Scientist: The surface this binder covers combines a helix rich in methionine and leucine with neighbouring strands and polar loops. It belongs to a type III secretion system chaperone from Chlamydiota.

The target sequence is MLKRFFEQLSKEMGLAKPLVSNEEGSYSLFLESDLEISLRENAESGITLFTVVAPLPAGKNEEYMLMLMTANLLGRETGGCALGLDKAGKNVTLTTFLSEELNYKQFHEALESFANYTDSWREETTEFIQGATA

The starting design, a 70-residue minibinder, is MPKYFSDEKSEEISEELSKMTRKEAFSVLTLMYLEAAKEGKISYKEALYQLTEMAANAYEKFGSKFKEDN

Modelled complex:
């Protein structure tokens, strides 16, 4: 299923390196700006996208985490994606679900949107760190 | 990190979430964990991680079973 889309993606996108199959139904896309997007075919249906946004800021990070939770609640600034932390609590993550009913154009647009929101939140994190000395 | 909801409570929550849209389910979960963190019952770090785990599990198990939204 995803293999068909990946062949076309490899031709149309500037991948930083070849698409990698990690295990059955799990793949890594490597984009510019050190952006790795993990794609996983779900057990029931659809695809989960996952990426690391940035390390969790040190210091006054409760305000930062409240900002993330507020963005999740409102949905607009995440494009409907979920901001979170990894299990170790070291990194901010972005996750979303894609329907298996998407055609390639919709899949490509969703992937670009996901990458764009990742970049936006990387910038937001940098701005937070620069402003966190108040 | 320890779970905020017991396994039994988590199952109840997941069942109720499967009866709504994915967007609605995520907003409900976000509000529940945010309120718990504001009340000091869990840390914000725990809230954010637990929310991610619940969302990922729901995507895995119930993906297409959520009601459609637009």
């Amino acid at each position: 299923m995803l293999k068909r889309f990946f062949e076309q993606l490899s031709k149309e996108m500037g991948l930083a390196k070849p698409l990698v199959s990690n295990e059955e139904g799990s793949y890594s896309l490597f984009l510019e700006s050190d952006l790795e997007i993990s794609l996983r075919e779900n057990a029931e249906s659809g695809i989960t996208l996952f990426t690391v946004v940035a390390p969790l800021p040190a210091g006054k990070n409760e305000e930062y985490m409240l900002m993330l939770m507020t963005a999740n609640l409102l949905g607009r600034e995440t494009g409907g994606c979920a901001l979170g932390l990894d299990k170790a609590g070291k990194n901010v993550t972005l996750t979303t679900f894609l329907s298996e009913e998407l055609n390639y154009k919709q899949f490509h647009e969703a992937l670009e949107s996901f990458a764009n929101y990742t970049d936006s939140w990387r910038e937001e994190t940098t701005e937070f760190i620069q402003g966190a000395t108040a | 990190m320890p779970k905020y909801f017991s396994d039994e409570k988590s199952e109840e929550i997941s069942e109720e979430l499967s009866k709504m849209t994915r967007k609605e389910a995520f907003s409900v979960l976000t509000l529940m964990y945010l309120e718990a963190a504001k009340e000091g019952k869990i840390s914000y770090k725990e809230a954010l991680y637990q929310l991610t785990e619940m969302a990922a599990n729901a995507y895995e198990k119930f993906g297409s079973k959520f009601k459609e939204d637009n």

How do they meet?

Colleague: The binder's second and third helices form the interface. Its Thr30, Leu34, Leu48 and Leu51 gather around target Met69, its Arg22 and Tyr59 lie against target Phe97, and its Glu60 forms a salt bridge with target Arg40. All the structures and binding outcomes here are computed, not measured.

Scientist: Does the variant with S27H and Y49W bind less well than the starting design?

Colleague: Yes, it is predicted to bind less well. In the starting binder, Ser27 on helix 2 grazes target Leu73, and Tyr49 on helix 3 rests against target Asp86 and Lys87. Both replacements are larger, but the variant has no reliable pose to show whether either crowds the target.

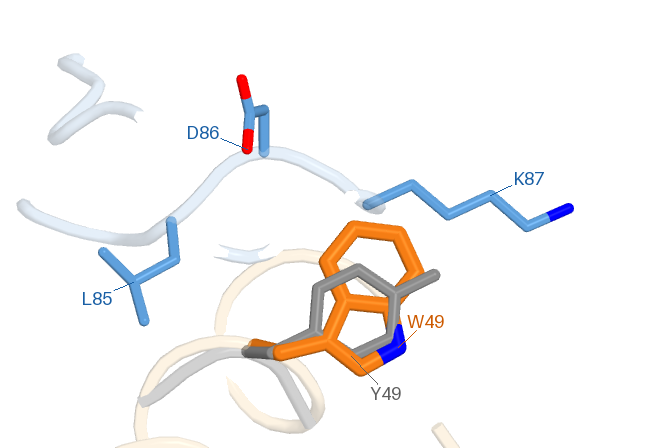
Y49W near target Leu85, Asp86 and Lys87, with the old side chain gray, the new one orange and target residues blue. The close-ups each come from a single predicted structure, whose polar contacts are dashed; the text goes by what most predictions agree on, which may be fewer bonds.

Scientist: Do Y4L, R22Q, Y59L and G63A make this a weaker binder?

Colleague: Yes, weaker in the prediction. Binder Arg22, Tyr59 and, marginally, Gly63 meet target Phe97, while the binder's loop residue Tyr4 has no steady contact. Losing the ring at 59 may cost packing, though the new arrangement is uncertain.

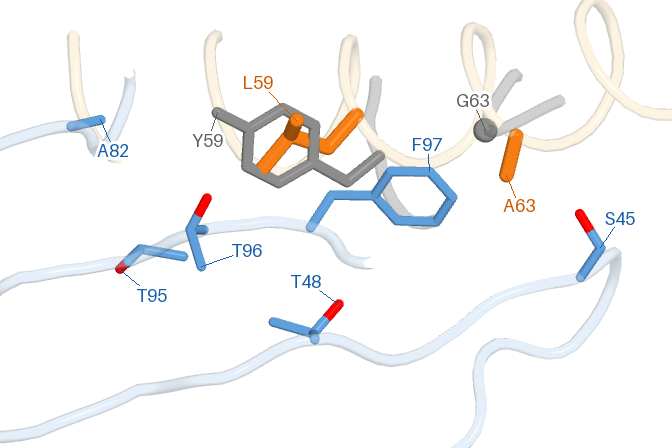
Y59L and G63A beside target Thr95, Thr96 and Phe97.

Scientist: Is T30K with T52Y an upgrade for binding?

Colleague: No, it's a predicted downgrade. Binder Thr30 nestles against target Met69, Asn72 and Leu73, and binder Thr52 skims the target's strands. A long, charged lysine or a bulky tyrosine may not fit where threonine does, but the variant cannot be placed with confidence.

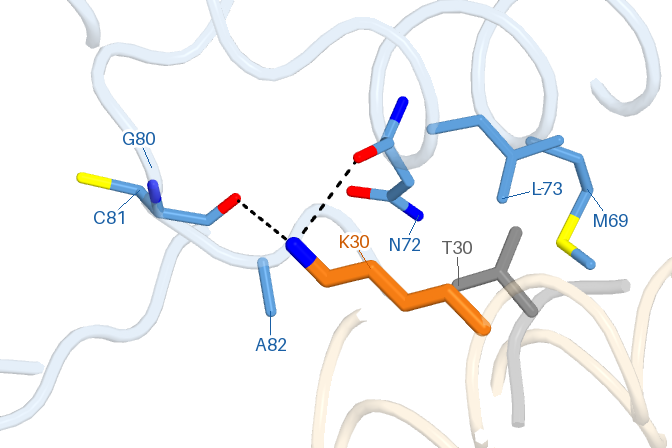
T30K among target Met69, Asn72 and Leu73.

Scientist: Does the Y59I and E60S variant bind less well than the running best?

Colleague: Yes, less well as modelled, so the starting design stays. The edits remove the ring lying on target Thr96 and Phe97 and the charge paired with target Arg40. Either loss could matter, and the new contacts are unresolved.

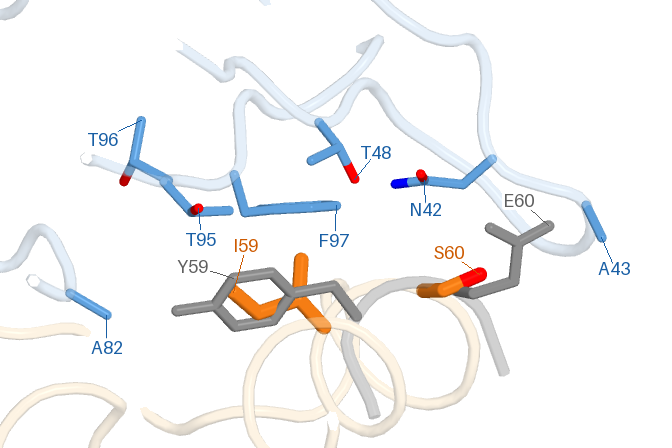
Y59I and E60S near target Ala43, Thr96 and Phe97.

Scientist: Do Y49L and N57Q weaken binding?

Colleague: No, they are predicted to strengthen it, and both carry forward. Binder Leu49 trades the tyrosine's contacts with target Asp86 and Lys87 for target Leu85, a natural hydrophobic partner. Nearby, binder Thr52 gains a hydrogen bond to that leucine's backbone. Binder position 57 has no steady contact before or after, so Y49L is the likelier cause, though it isn't isolated.

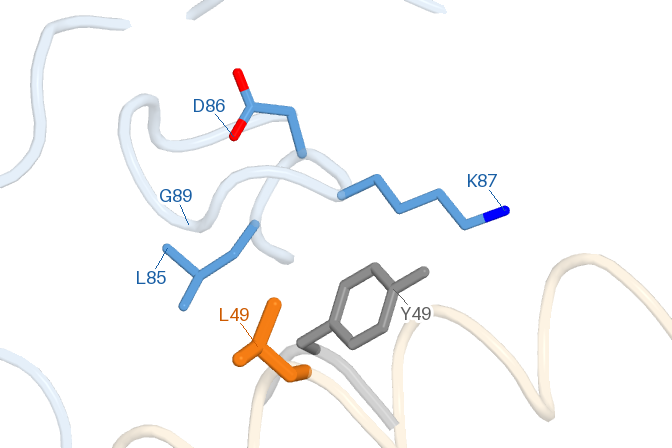
Y49L beside target Leu85, Asp86 and Lys87.

Scientist: Is Y33N with A47V an upgrade over this running best?

Colleague: No, the prediction is a downgrade. Binder Val47 presses on target Met69 more than alanine does, but Asn33 loses the tyrosine's light touch there, and binder Leu51 loses its packing on the same methionine. One contact may come at another's expense.

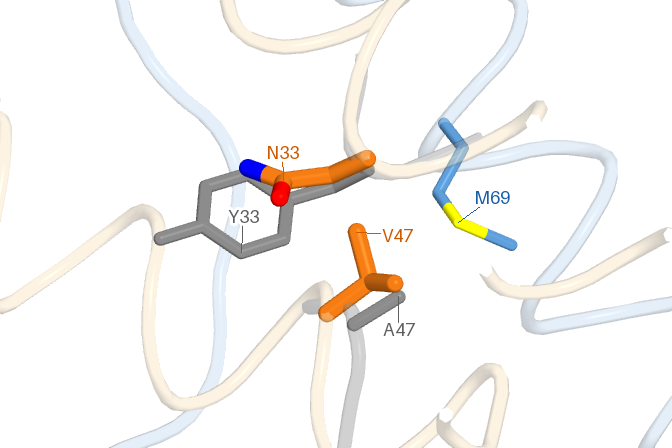
A47V and Y33N around target Met69.

Scientist: Does the variant with K45M, T52V, M54L and Y59M bind less well?

Colleague: No, about as well by the prediction, and the running best stays. Binder Met45 adds contacts with target Lys60 and Leu85. Against that, binder Val52 lacks the hydroxyl to bond with the target backbone, and Met59 keeps target Phe97 but loses Thr95 and Thr96. Binder position 54 stays out of steady contact. Gains and losses may cancel.

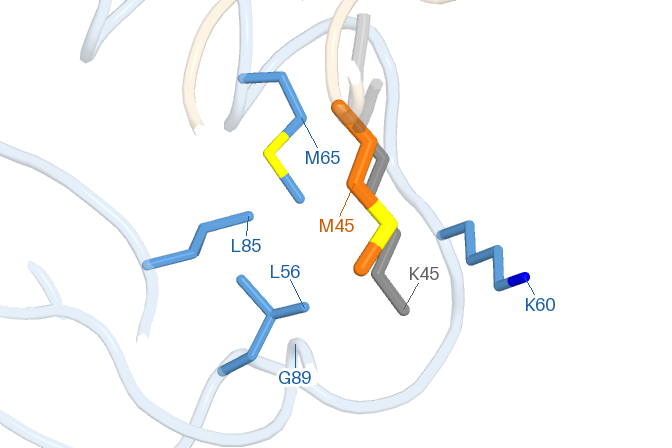
K45M near target Lys60, Met65, Leu85 and Gly89.

Scientist: Do Y33W, A47R, L51Y and K65L make a weaker binder?

Colleague: Yes, a far weaker one in the prediction, with no dependable pose. Binder Tyr33, Ala47 and Leu51 all border target Met69, while binder Lys65 brushes target Glu44. Putting larger rings and a charge around a hydrophobic methionine plausibly disrupts the fit.

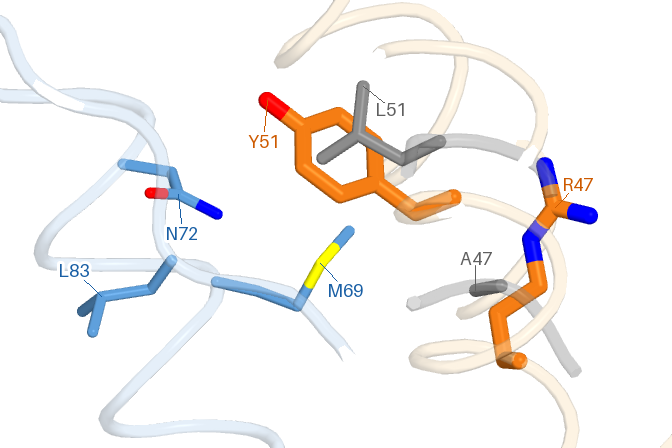
A47R and L51Y laid onto the earlier design's pose, near target Met69, Asn72 and Leu83.

Scientist: Is L34I with K61P an upgrade?

Colleague: No, it's a computed downgrade. Binder Ile34 keeps target Met69 and adds Leu66, and Pro61 sits closer against target Glu44. However, binder Glu60 loses its hydrogen bond to the backbone of target Ala43, among other shifts. Proline lacks the amide hydrogen a helix uses, so it may distort helix 3.

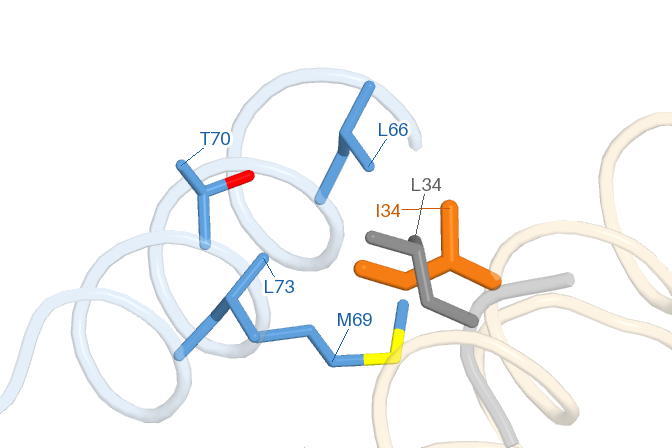
L34I beside target Leu66 and Met69.

Scientist: Does the L48F and Y59H variant bind less well than the running best?

Colleague: Yes, it is expected to bind less well. Binder Leu48 fits between Leu68 and Met69 on the target's helix and Gly84 and Leu85 on its strand. A rigid ring may suit that space poorly, and histidine at 59 offers target Phe97 a smaller, more polar partner. No trustworthy pose separates these possibilities.

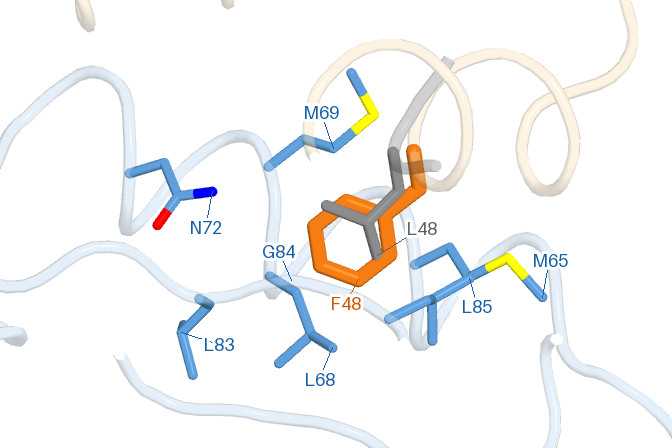
L48F among target Leu68, Met69, Gly84 and Leu85.

Scientist: Do F26H and T52V weaken the binder?

Colleague: Yes, predicted binding is weaker, and the placement is unclear. Binder Phe26 lies on target Asn72 and Ala82, and Thr52 bonds to the backbone of target Leu85. T52V also appears in the variant that holds level, which casts suspicion on the histidine, though other edits there may have compensated.

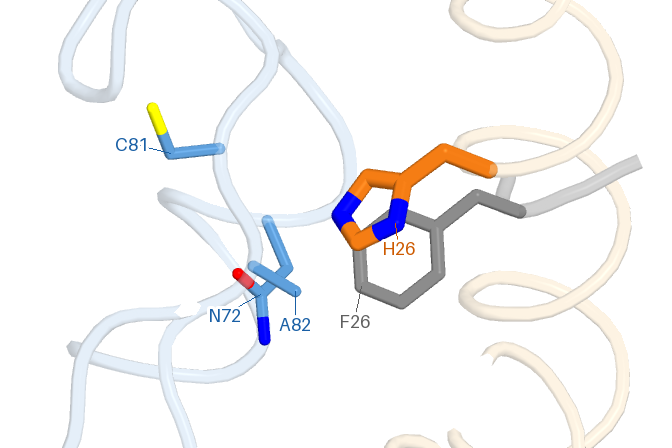
F26H near target Asn72, Cys81 and Ala82.

Scientist: Is T30F with K38R a step up for binding?

Colleague: No, a step down as modelled. Binder Lys38 only grazes target Leu66, and arginine keeps its charge. Phenylalanine is the more drastic change, since binder Thr30 already sits against the target's helix. Crowding would fit T30K too, but neither variant has a settled pose.

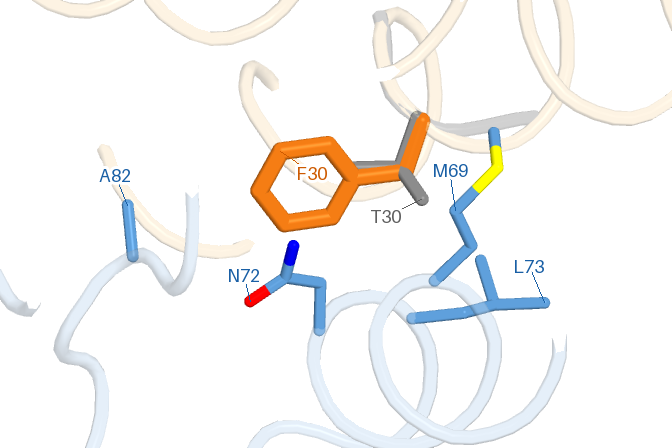
T30F beside target Met69, Asn72 and Leu73.

Scientist: Does the variant with R22K, L31M, L48M and G63W bind less well?

Colleague: Yes, far less well, the prediction says. Binder Arg22 and Gly63 adjoin target Phe97, Leu31 meets target Leu73, and Leu48 bridges the target's helix and strand. Glycine to tryptophan adds the most bulk, but without a credible pose the cause stays open.

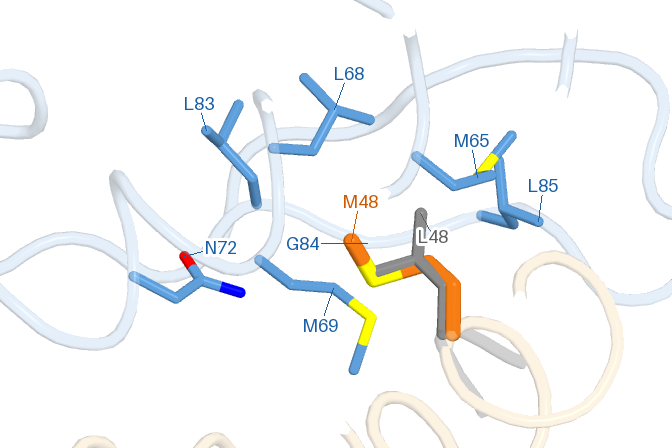
L48M among target Leu68, Met69 and Leu85.

Scientist: Do L48W and E60M make this a weaker binder?

Colleague: Yes, it is computed to be much weaker. Tryptophan may overfill the space binder Leu48 occupies, and methionine cannot reproduce Glu60's salt bridge to target Arg40. Both explanations rest on the old contacts, since the new ones are uncertain.

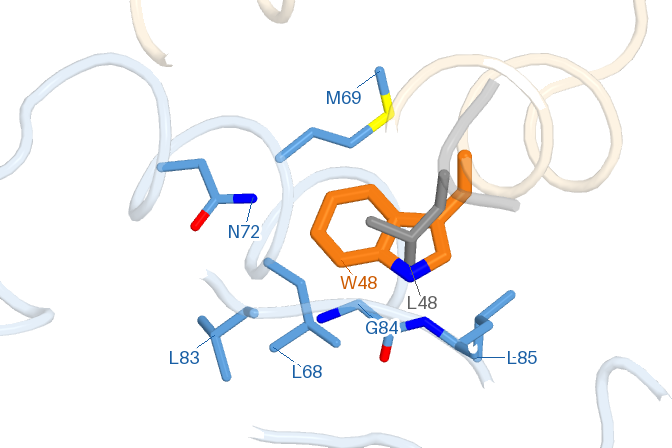
L48W near target Leu68, Met69, Gly84 and Leu85.

Scientist: Is L31R with S64Q an upgrade over the running best?

Colleague: No, it's a predicted downgrade. Binder Arg31 only skims target Leu73, where leucine makes hydrophobic contact. Binder Gln64 leans on target Glu44 but gives up serine's hydrogen bonds to target Ser45, and binder Glu60 loses its bond to target Ala43. Either edit could be responsible.

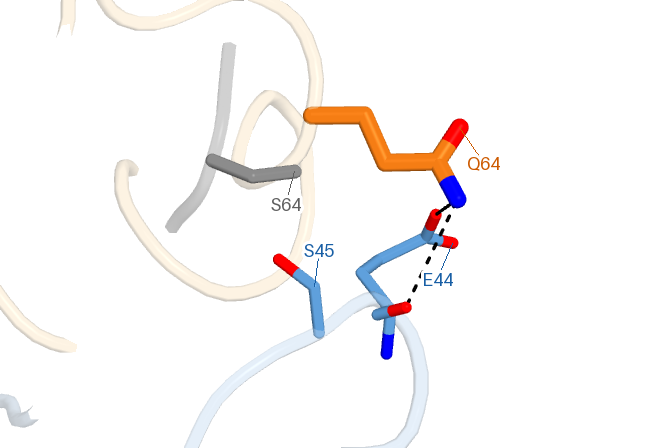
S64Q beside target Glu44 and Ser45.

Scientist: Does the variant with S14M, R22Q, S27A and G63A bind less well?

Colleague: No, it is predicted to bind better, and all four edits carry forward. Binder Ala63 settles against target Phe97, which glycine hardly reaches, and Gln22 keeps arginine's contact with that ring. Binder Ala27 still just brushes target Leu73, and position 14 on helix 1 has no steady contact. The alanines may also stabilise their helices. R22Q and G63A appear in an earlier weaker variant too, so their context seems to matter.

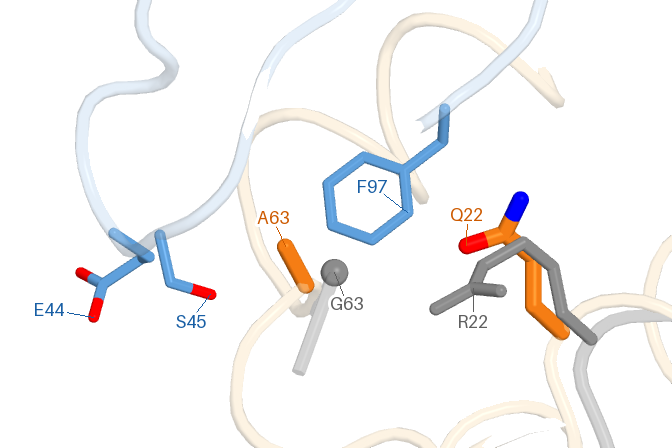
G63A and R22Q near target Glu44, Ser45 and Phe97.

Scientist: Do K23N and F26R weaken binding?

Colleague: No, modelled binding is stronger, and this becomes the running best. Binder Arg26 keeps phenylalanine's contact with target Ala82 and adds hydrogen bonds to the backbone of target Asn72 and Gly80, a good use of arginine's donor groups. Binder Asn23 newly grazes target Gly80, while Gln22 gains hydrogen bonds to target Thr96 and the Phe97 backbone. These bonds probably help, though the edits aren't separated.

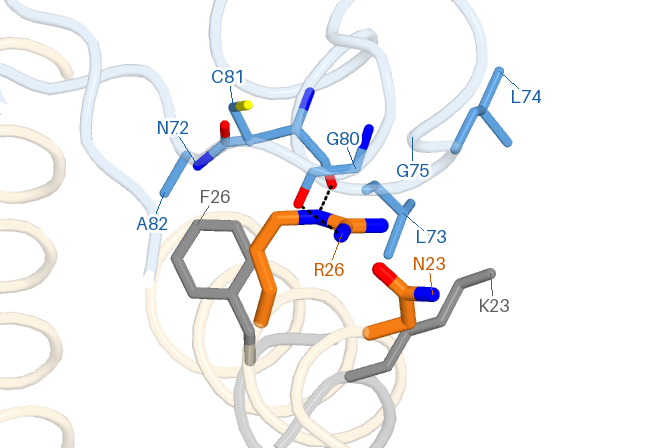
F26R and K23N near target Asn72, Gly80 and Ala82.

Scientist: Is K61F with A63E an upgrade?

Colleague: No, a downgrade in the prediction. Binder Phe61 loses lysine's faint contact with target Glu44. Binder Glu63 gains a hydrogen bond to target Asn42 but leaves target Phe97 and lies against Glu44, where like charges may repel.

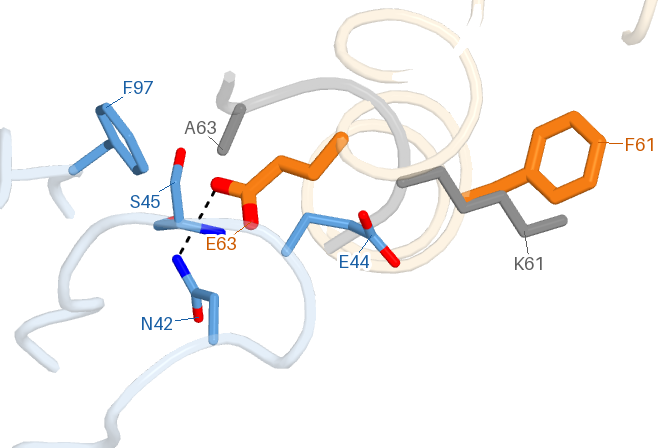
A63E and K61F beside target Asn42, Glu44 and Phe97.

Scientist: Does the F62Y and A63G variant bind less well than the running best?

Colleague: No, it is expected to bind better, and both edits are kept. Binder position 62 has no steady contact with either ring, and Gly63 returns to grazing target Phe97. Elsewhere, binder Leu51 takes over from Ala47 against target Met69. The contacts don't clearly explain the gain.

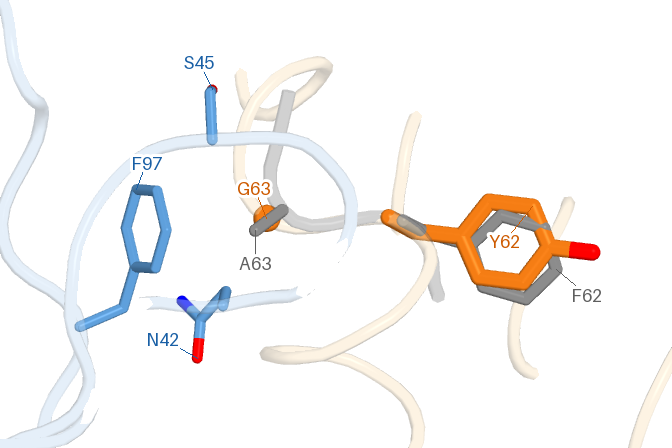
A63G and F62Y near target Asn42, Ser45 and Phe97.

Scientist: Which design comes out best overall?

Colleague: That last variant, which is predicted to bind far better than the start and has a confidently modelled interface. It carries S14M, R22Q, K23N, F26R, S27A, Y49L, N57Q and F62Y, with position 63 back at glycine.

Its sequence is MPKYFSDEKSEEIMEELSKMTQNEARAVLTLMYLEAAKEGKISYKEALLQLTEMAAQAYEKYGSKFKEDN

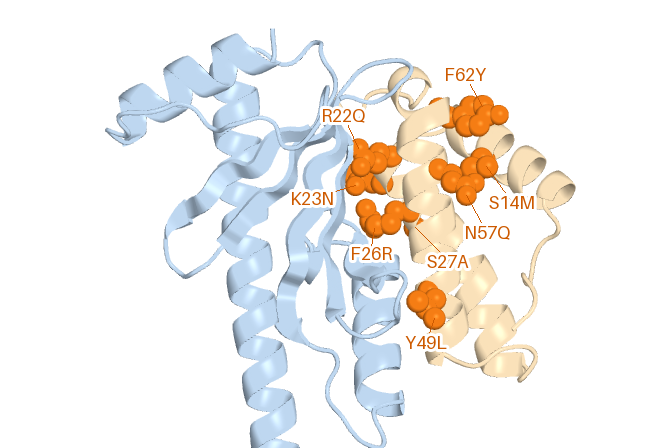
The final complex, with the target pale blue, the binder pale orange and side chains that differ from the start as orange spheres.

Scientist: So what does this target want from a binder?

Colleague: The predictions favor a hydrophobic centre built from moderately sized side chains. Binder Thr30, Leu34, Leu48 and Leu51 surround target Met69, binder Leu49 meets target Leu85, and binder Tyr44 and Lys45 cover target Met65.

Around that centre, they favor polar groups that reach the target's backbone: binder Gln22 to target Phe97, Arg26 to target Asn72 and Gly80, Thr52 to target Leu85, and Glu60 to target Ala43, alongside its salt bridge with target Arg40. Binder Tyr59 covers the strand bearing Phe97, although methionine is tolerated there in one combination.

Since every variant combines edits, the lessons for single positions are inferences. The predictions argue against large side chains at binder positions 30 and 63, replacing Leu48 or Glu60, proline in helix 3, and added bulk or charge around target Met69.